# A nanobody against prefoldin subunit 3

The starting design is a nanobody modelled against prefoldin subunit 3 from Eumalacostraca. All structures and outcomes here come from prediction, with no assay behind them.

Target: MAGDSEKPLDESKSYMGIPEAQFVEDVDSFMKKEDNANAQEVIKRLDEQLNKYKFMEVHLQARRKKLKSQIPDIKSSLQIVKEMKTRKDTAEVIETRYLLSDQANVMLEYGLGDAEGLLSKNLGNATKNLKQVEHDLDFLRNQCTTTEVTMARIYNWDVKRRRAEKAAAEDKPLKGRGRGRGREFSFE

Starting nanobody: QVQLQESGGGLVQAGGSLRLSCAASGSIYRIYEMGWYRQAPGKEREFVATIASFGATNYADSVKGRFTISRDNAKNTVYLQMNSLKPEDTAVYYCAVLLWDSSSSSSLQDYWGQGTQVTVSS

Predicted complex (target, then binder):
């Protein structure tokens, strides 16, 4: 059965070439990992990832809009060609050609059977592509939401950490040595 | 290189409202956090509210429910809407911004405004 294994496990999760967003259930454990020791850098990295998702979303929304406008036009053209074929079969008609635009926006002349075949194929492809684009947009929306929630949780963790460090450092002379430029943030 | 412009302070009666704003300009690569701190006469500077560039907020307990922090990322501006003001809110309010500037994208730096006076009369 050739259809038992449809696709690699990574099909819907890595389709865009960007890692799947990670929900962080235990922020303390996450921040203890080597790569995540600095909350400000983790948030910077996640914000950059979020911008990539939003850029891809804009691109896919434009493509969805184009496909949604094309499909009714293809359907209308296909219906016209089908009607012309019916009239040819039941009565003599002189016109047996239909002009279609190709991807280079050049009008080409087709016989009615060839025109029906091309339009049917184009409708099928556009419909399939629209479904894929809508699936990818839903995936991106979920990745954006997960990333935003994770960023907020890590930020709140960092705020609590910074306030705890300030409370512990209260009345120590070393806290006031450094001024703002290039130093850790201070409530001074 | 980075400048903060604060506005919106003044004198108001108890129960009144004020809106503070602070605009950051200059060589900014990325803002991590913007916020407000205050210092009453004879007291230490205290935290009021912060907002992350992506919108997460934090408030001091003494202002929760009365103050709202917000931001306009296109203008690099933070706002503090202060409602139901009390005489205890009288202080100099400082804008603070934690950011990476364009010359040091790997090093987080803090900037402070000059402060704006808020006085709440009873």
């Amino acid at each position: 059965m050739a259809g038992d294994s449809e696709k690699p496990l990574d099909e819907s999760k890595s389709y865009m070439g960007i890692p799947e967003a990670q929900f962080v259930e235990d922020v303390d454990s996450f921040m203890k990992k080597e790569d995540n020791a600095n909350a400000q850098e983790v948030i910077k990295r996640l914000d950059e990832q979020l911008n990539k998702y939003k850029f891809m979303e804009v691109h896919l929304q434009a493509r969805r809009k184009k496909l949604k406008s094309q499909i009714p036009d293809i359907k209308s053209s296909l219906q016209i060609v089908k009607e012309m074929k019916t009239r040819k079969d039941t009565a003599e008609v002189i016109e047996t050609r239909y002009l279609l635009s190709d991807q280079a926006n050049v009008m080409l002349e087709y016989g009615l059977g060839d025109a029906e075949g091309l339009l049917s194929k184009n409708l099928g492809n556009a419909t399939k592509n629209l479904k894929q684009v809508e699936h990818d947009l839903d995936f991106l929306r979920n990745q954006c939401t997960t990333t935003e929630v994770t960023m907020a949780r890590i930020y709140n963790w960092d705020v609590k950490r910074r306030r705890a460090e300030k409370a512990a450092a209260e009345d120590k002379p070393l806290k006031g040595r450094g001024r703002g430029r290039g130093r850790e943030f201070s409530f001074e | 290189q980075v400048q903060l412009q604060e506005s919106g302070g003044g004198l108001v009666q108890a129960g009144g409202s004020l809106r503070l704003s602070c605009a950051a300009s200059g060589s900014i690569y990325r803002i991590y956090e913007m916020g407000w701190y205050r210092q009453a006469p004879g007291k230490e500077r205290e935290f009021v509210a912060t907002i992350a560039s992506f919108g997460a907020t934090n408030y001091a307990d003494s202002v929760k429910g009365r103050f709202t922090i917000s931001r306009d990322n296109a203008k690099n501006t933070v706002y503090l809407q202060m409602n139901s003001l009390k005489p205890e809110d009288t202080a100099v309010y400082y804008c603070a911004v934690l950011l990476w500037d364009s010359s040091s994208s790997s090093s987080l730096q803090d900037y402070w405004g000059q402060g704006t006076q808020v006085t709440v009369s009873s």

Numbering runs sequentially along each chain, without an antibody scheme.

The nanobody sits across two helical stretches of the target. Its Y32, E33, T50, A52, F54 and A56 surround target Y155, while E33 also forms a salt bridge with target R162. On the other stretch, binder R30 pairs with target D47 and E48, and W100 lies against target Q40 and K44. Binder D110 and W112 meet the target's tail at F185.

Each design is built on, and compared with, the best so far, called the reference. All mutations are in the binder.

## 1. A52S and F54W

Swapped into the starting design, A52S and F54W impair predicted binding. Both CDR2 positions originally lie against target Y155, and F54 also reaches I43, M151 and A152. The variant cannot be placed reliably. A hydroxyl and a larger ring may crowd this hydrophobic patch, though either could be responsible.

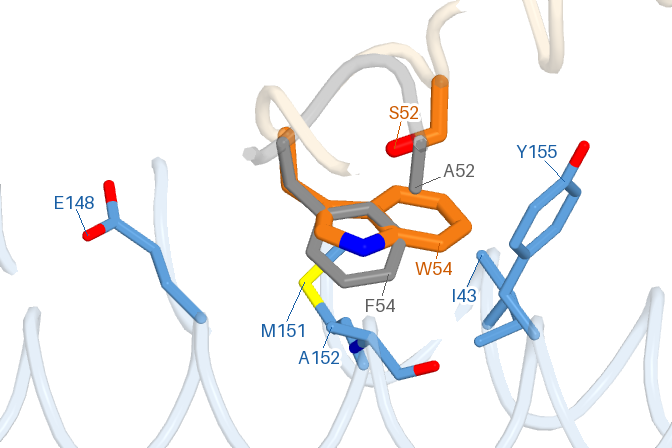
F54W and A52S near target I43, M151 and Y155, with old side chains gray, new ones orange and target residues blue. Dashes in these pictures mark polar contacts in a single prediction; only those that persist from model to model count as bonds in the text.

## 2. Y32R and D110L

The model suggests that Y32R with D110L greatly hinders recognition. In the reference, Y32 rests against target Q40, I43 and Y155 and hydrogen-bonds to D158, while D110 meets target F185. No dependable pose emerges. Arginine may be a poor substitute for a ring between the helical stretches.

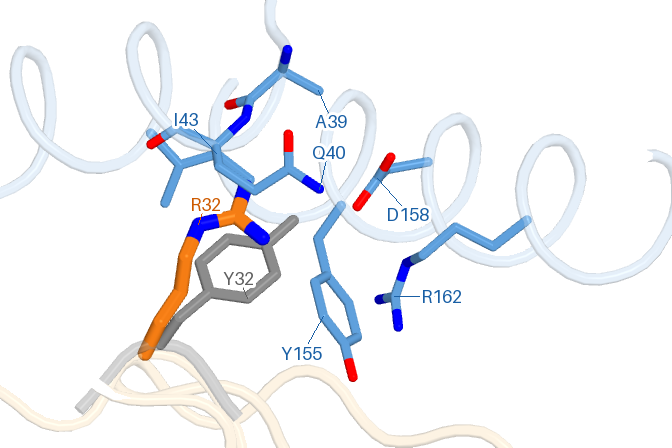
Y32R, overlaid on the earlier pose, near target Q40, I43, Y155 and D158.

## 3. F54Y and D110S

For F54Y with D110S, predicted binding worsens sharply. Tyrosine adds a hydroxyl to the ring beside target I43 and M151, and serine shortens the side chain against target F185. The placement becomes uncertain. Burying a hydroxyl could be costly, but this pair does not separate the effects.

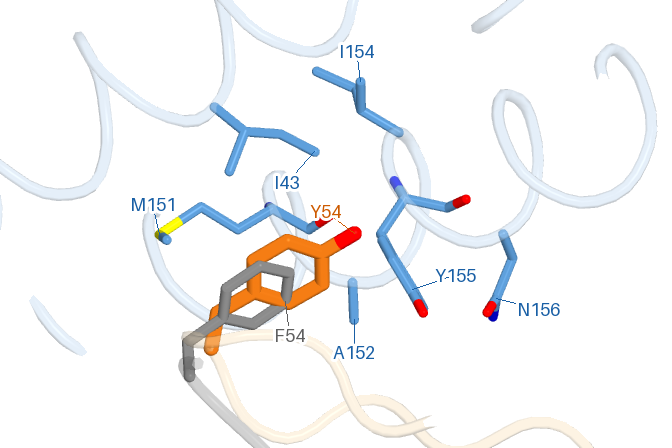
F54Y, overlaid on the earlier pose, near target I43, M151 and Y155.

## 4. N58A and D110S

Were the binder to take on N58A and D110S, binding would be expected to improve. The pose shifts: A58 keeps the contact with target V159 but loses asparagine's hydrogen bond to N156, and S110 has no persistent partner. Shorter side chains may let the nanobody settle differently. This becomes the reference, and its tolerance of D110S points to F54Y as the likelier problem in design 3.

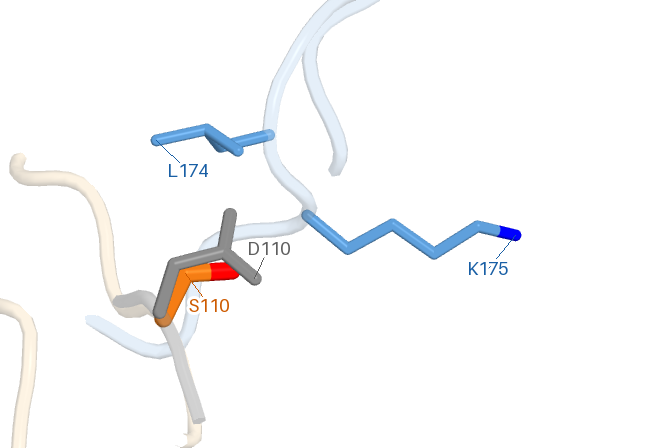
D110S near target L174 and K175, with the old binder overlaid on the new pose.

## 5. F54G and S105P

Introducing F54G and S105P severely impairs modelled binding. Glycine removes the ring lying against target I43, M151 and Y155, while proline constrains CDR3 where S105 grazes target K44. With no reliable pose, both lost packing and a distorted loop remain plausible causes.

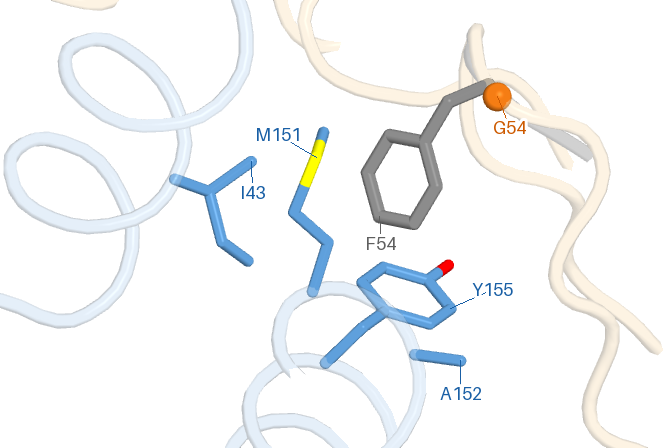
F54G, overlaid on the earlier pose, near target I43, M151 and Y155.

## 6. D101S and Q109D

The model suggests that D101S with Q109D enhances recognition. Neither CDR3 position touches the target consistently, before or after, so direct contacts do not explain the gain. The pose shifts, perhaps because moving a negative charge alters the loop. Both mutations enter the reference.

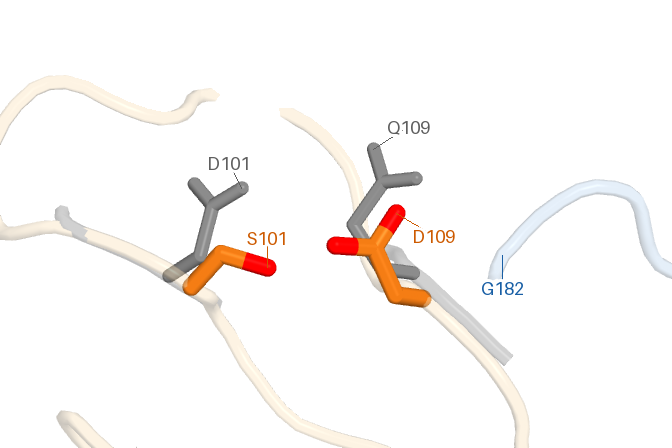
Q109D and D101S, shown with target G182.

## 7. L98I and Y111H

With L98I and Y111H, predicted binding holds about level. Either isomer at 98 only brushes target R162, and neither ring at 111 finds a lasting partner. Elsewhere, a like-charge approach between binder R30 and target K44 disappears without evident benefit. The reference stays.

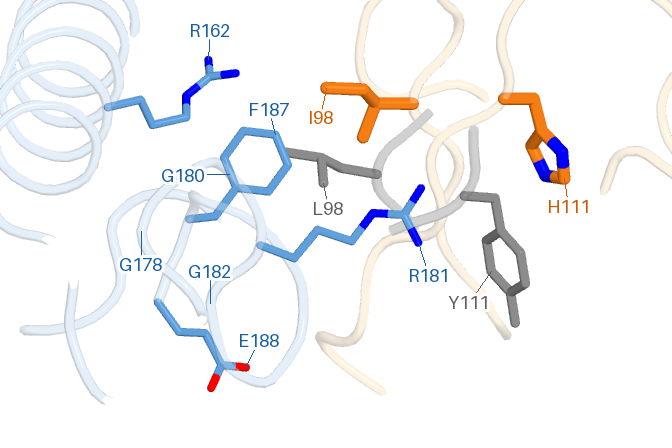
L98I and Y111H, shown with target R162, R181 and F187.

## 8. I51L and S110F

Adopting I51L and S110F would bring a large predicted loss of binding. In the reference, I51 is in marginal contact with target Y155, as is S110 with target E184 and F185. The variant has no convincing placement. Phenylalanine may be too bulky beside the tail, or leucine may disturb CDR2.

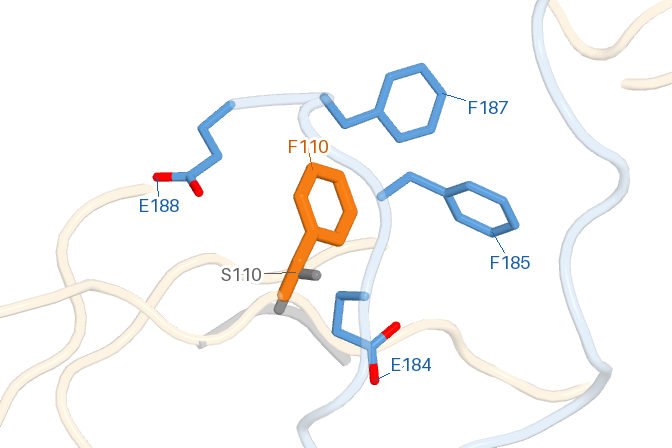
S110F, overlaid on the earlier pose, near target E184, F185 and F187.

## 9. R30G and L99E

Swapped into the reference, R30G and L99E boost predicted binding. R30, which began with acidic partners, lies against the like-charged target K44 in the reference. Glycine removes that contact, while position 99 stays uninvolved. The pose shifts, and binder S106 gains a hydrogen bond to target N38.

Relief of repulsion is plausible, but design 7 lost the same charge encounter without improving, and L99E may contribute. Both mutations are carried forward.

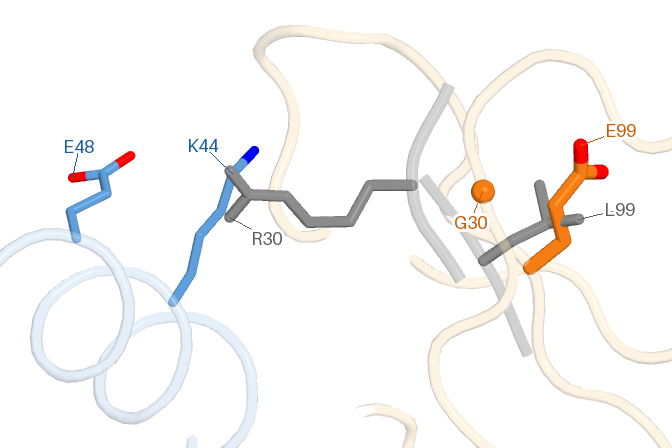
R30G and L99E, shown with target K44 and E48.

## 10. S101P and S110L

The model suggests that S101P with S110L strongly hinders recognition. S101 has no regular target contact, and S110 only skims target E184 and F185, yet their replacement leaves the pose unresolved. Proline could reshape CDR3 next to binder W100, or leucine could crowd the tail.

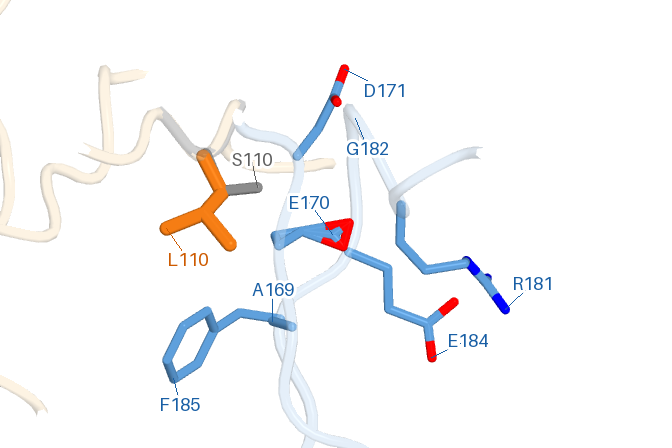
S110L, overlaid on the earlier pose, near target E184 and F185.

## 11. S101P and S110I

For S101P paired with S110I, predicted binding worsens greatly. A β-branched side chain now replaces the serine beside target E184 and F185, and again no trustworthy pose results. Since this design and the previous one share the proline, neither isolates the effect of bulk at 110.

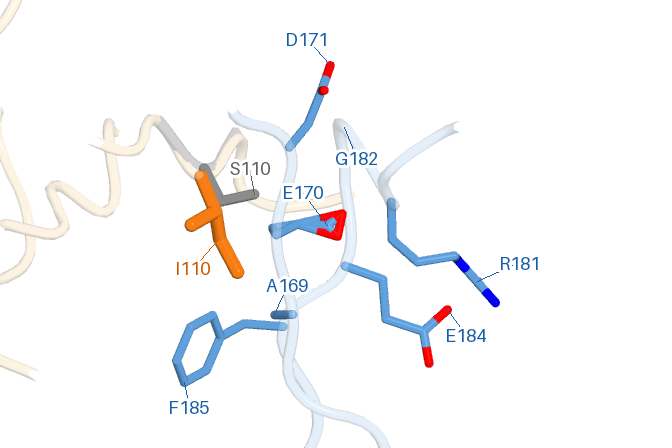
S110I, overlaid on the earlier pose, near target E184 and F185.

## 12. F54L and T57F

Were the binder to acquire F54L and T57F, a large loss of binding would be expected. Leucine keeps 54 hydrophobic but lacks the flat ring that meets target I43, M151 and Y155. Phenylalanine adds bulk where T57 lightly touches target Y155 and N156. The placement is unreliable, and either change could spoil the fit of CDR2.

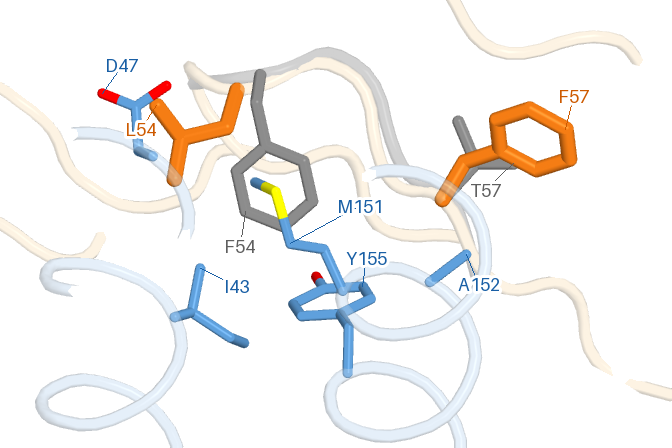
F54L and T57F, shown with target I43, M151 and Y155.

## 13. A58N and D109Y

Introducing A58N and D109Y heavily impairs computed binding. The first restores the original asparagine against target V159, and the second puts a ring at a position without stable contacts. No clear pose survives. Each undoes part of an earlier gain, so the loss cannot be assigned to one.

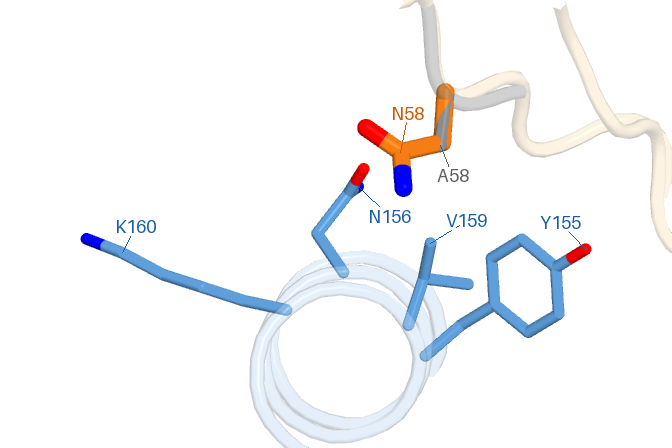
A58N, overlaid on the earlier pose, near target N156 and V159.

## 14. S104T and S106F

The model suggests that S104T with S106F leaves recognition essentially unchanged. Position 104 stays out of steady contact. In a shifted pose, F106 loses serine's hydrogen bond to target N38, keeps the backbone bond to Q40 and the contact with E41, and reaches K44. Added packing may offset the lost bond. The reference is retained.

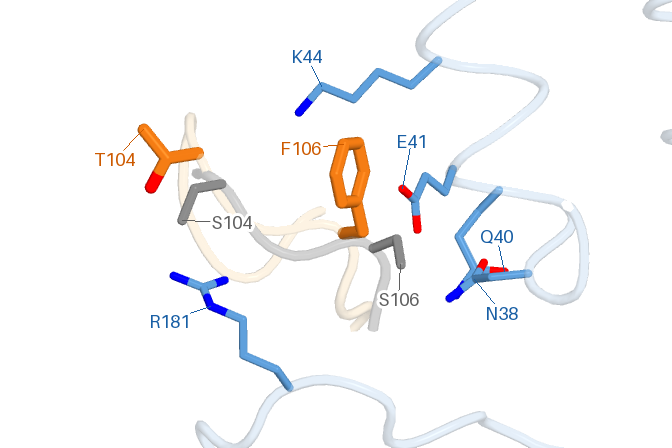
S106F and S104T, shown with target N38, Q40, E41 and K44.

## 15. F54I and A58E

With F54I and A58E, predicted binding falls steeply, and the nanobody cannot be placed with confidence. Isoleucine may cover target I43, M151 and Y155 less well than a ring does. Glutamate, meanwhile, brings length and charge to where A58 meets the nonpolar target V159.

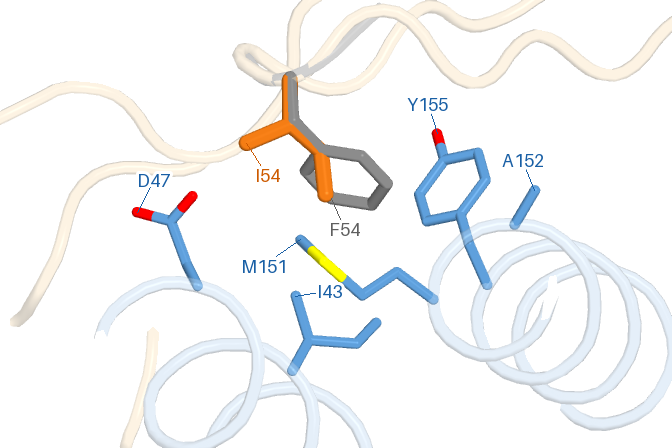
F54I, overlaid on the earlier pose, near target I43, M151 and Y155.

## 16. T50F and S110K

Taking on T50F and S110K would cause a large modelled loss of binding. Phenylalanine cannot make the hydrogen bond from T50 to target Y155, and lysine is much longer than the serine beside target E184 and F185. Despite that potential acidic partner, no credible pose appears.

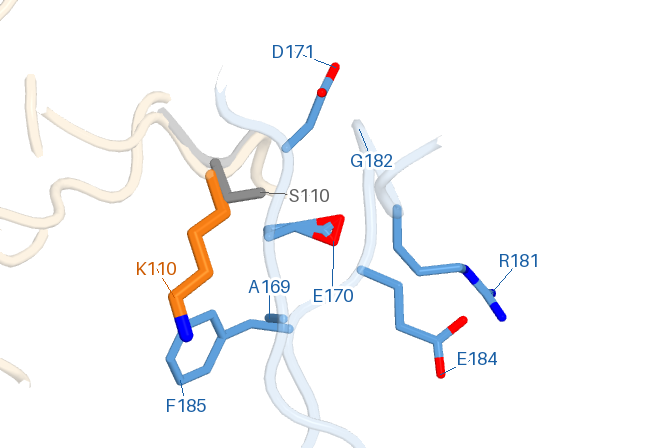
S110K, overlaid on the earlier pose, near target E184 and F185.

## The final design and what the target wants

The best overall is design 9, carrying R30G, N58A, L99E, D101S, Q109D and D110S. Its predicted binding is far better than at the start, with moderate confidence in the interface.

Final nanobody: QVQLQESGGGLVQAGGSLRLSCAASGSIYGIYEMGWYRQAPGKEREFVATIASFGATAYADSVKGRFTISRDNAKNTVYLQMNSLKPEDTAVYYCAVLEWSSSSSSSLDSYWGQGTQVTVSS

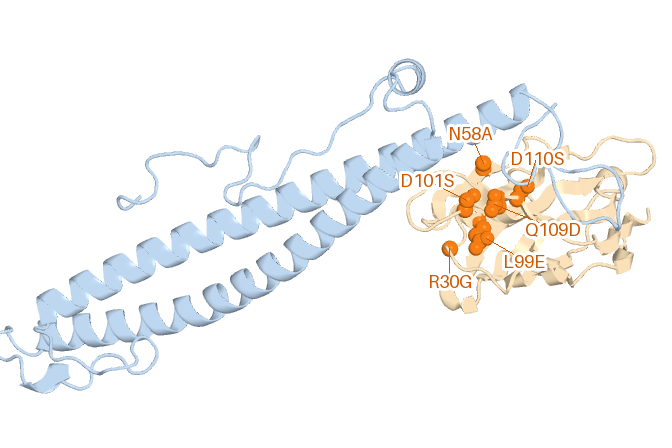
The final complex, with the target pale blue, the binder pale orange and side chains differing from the start as orange spheres.

The predictions favor a close fit around target Y155: aromatic binder residues at 32 and 54, small ones at 52 and 56, and hydrogen bonds from E33 and T50, with E33 also pairing with target R162. Every design replacing F54 fares worse, although each carries a second mutation. Alanine at 58 suits target V159, beside binder F47.

Along target N38 to K44, the favored design uses W100 and L108 for packing and S103 and S106 for hydrogen bonds, with phenylalanine apparently tolerated at 106. At the tail, binder Y37 meets target F187.

The predictions argue against added bulk in CDR2, large side chains at 110, proline at 101 or 105 and, more tentatively, positive charge facing target K44. All of these lessons rest on paired mutations. Each gain comes with a shifted pose, suggesting that this target rewards keeping the core intact while adjusting the residues around it.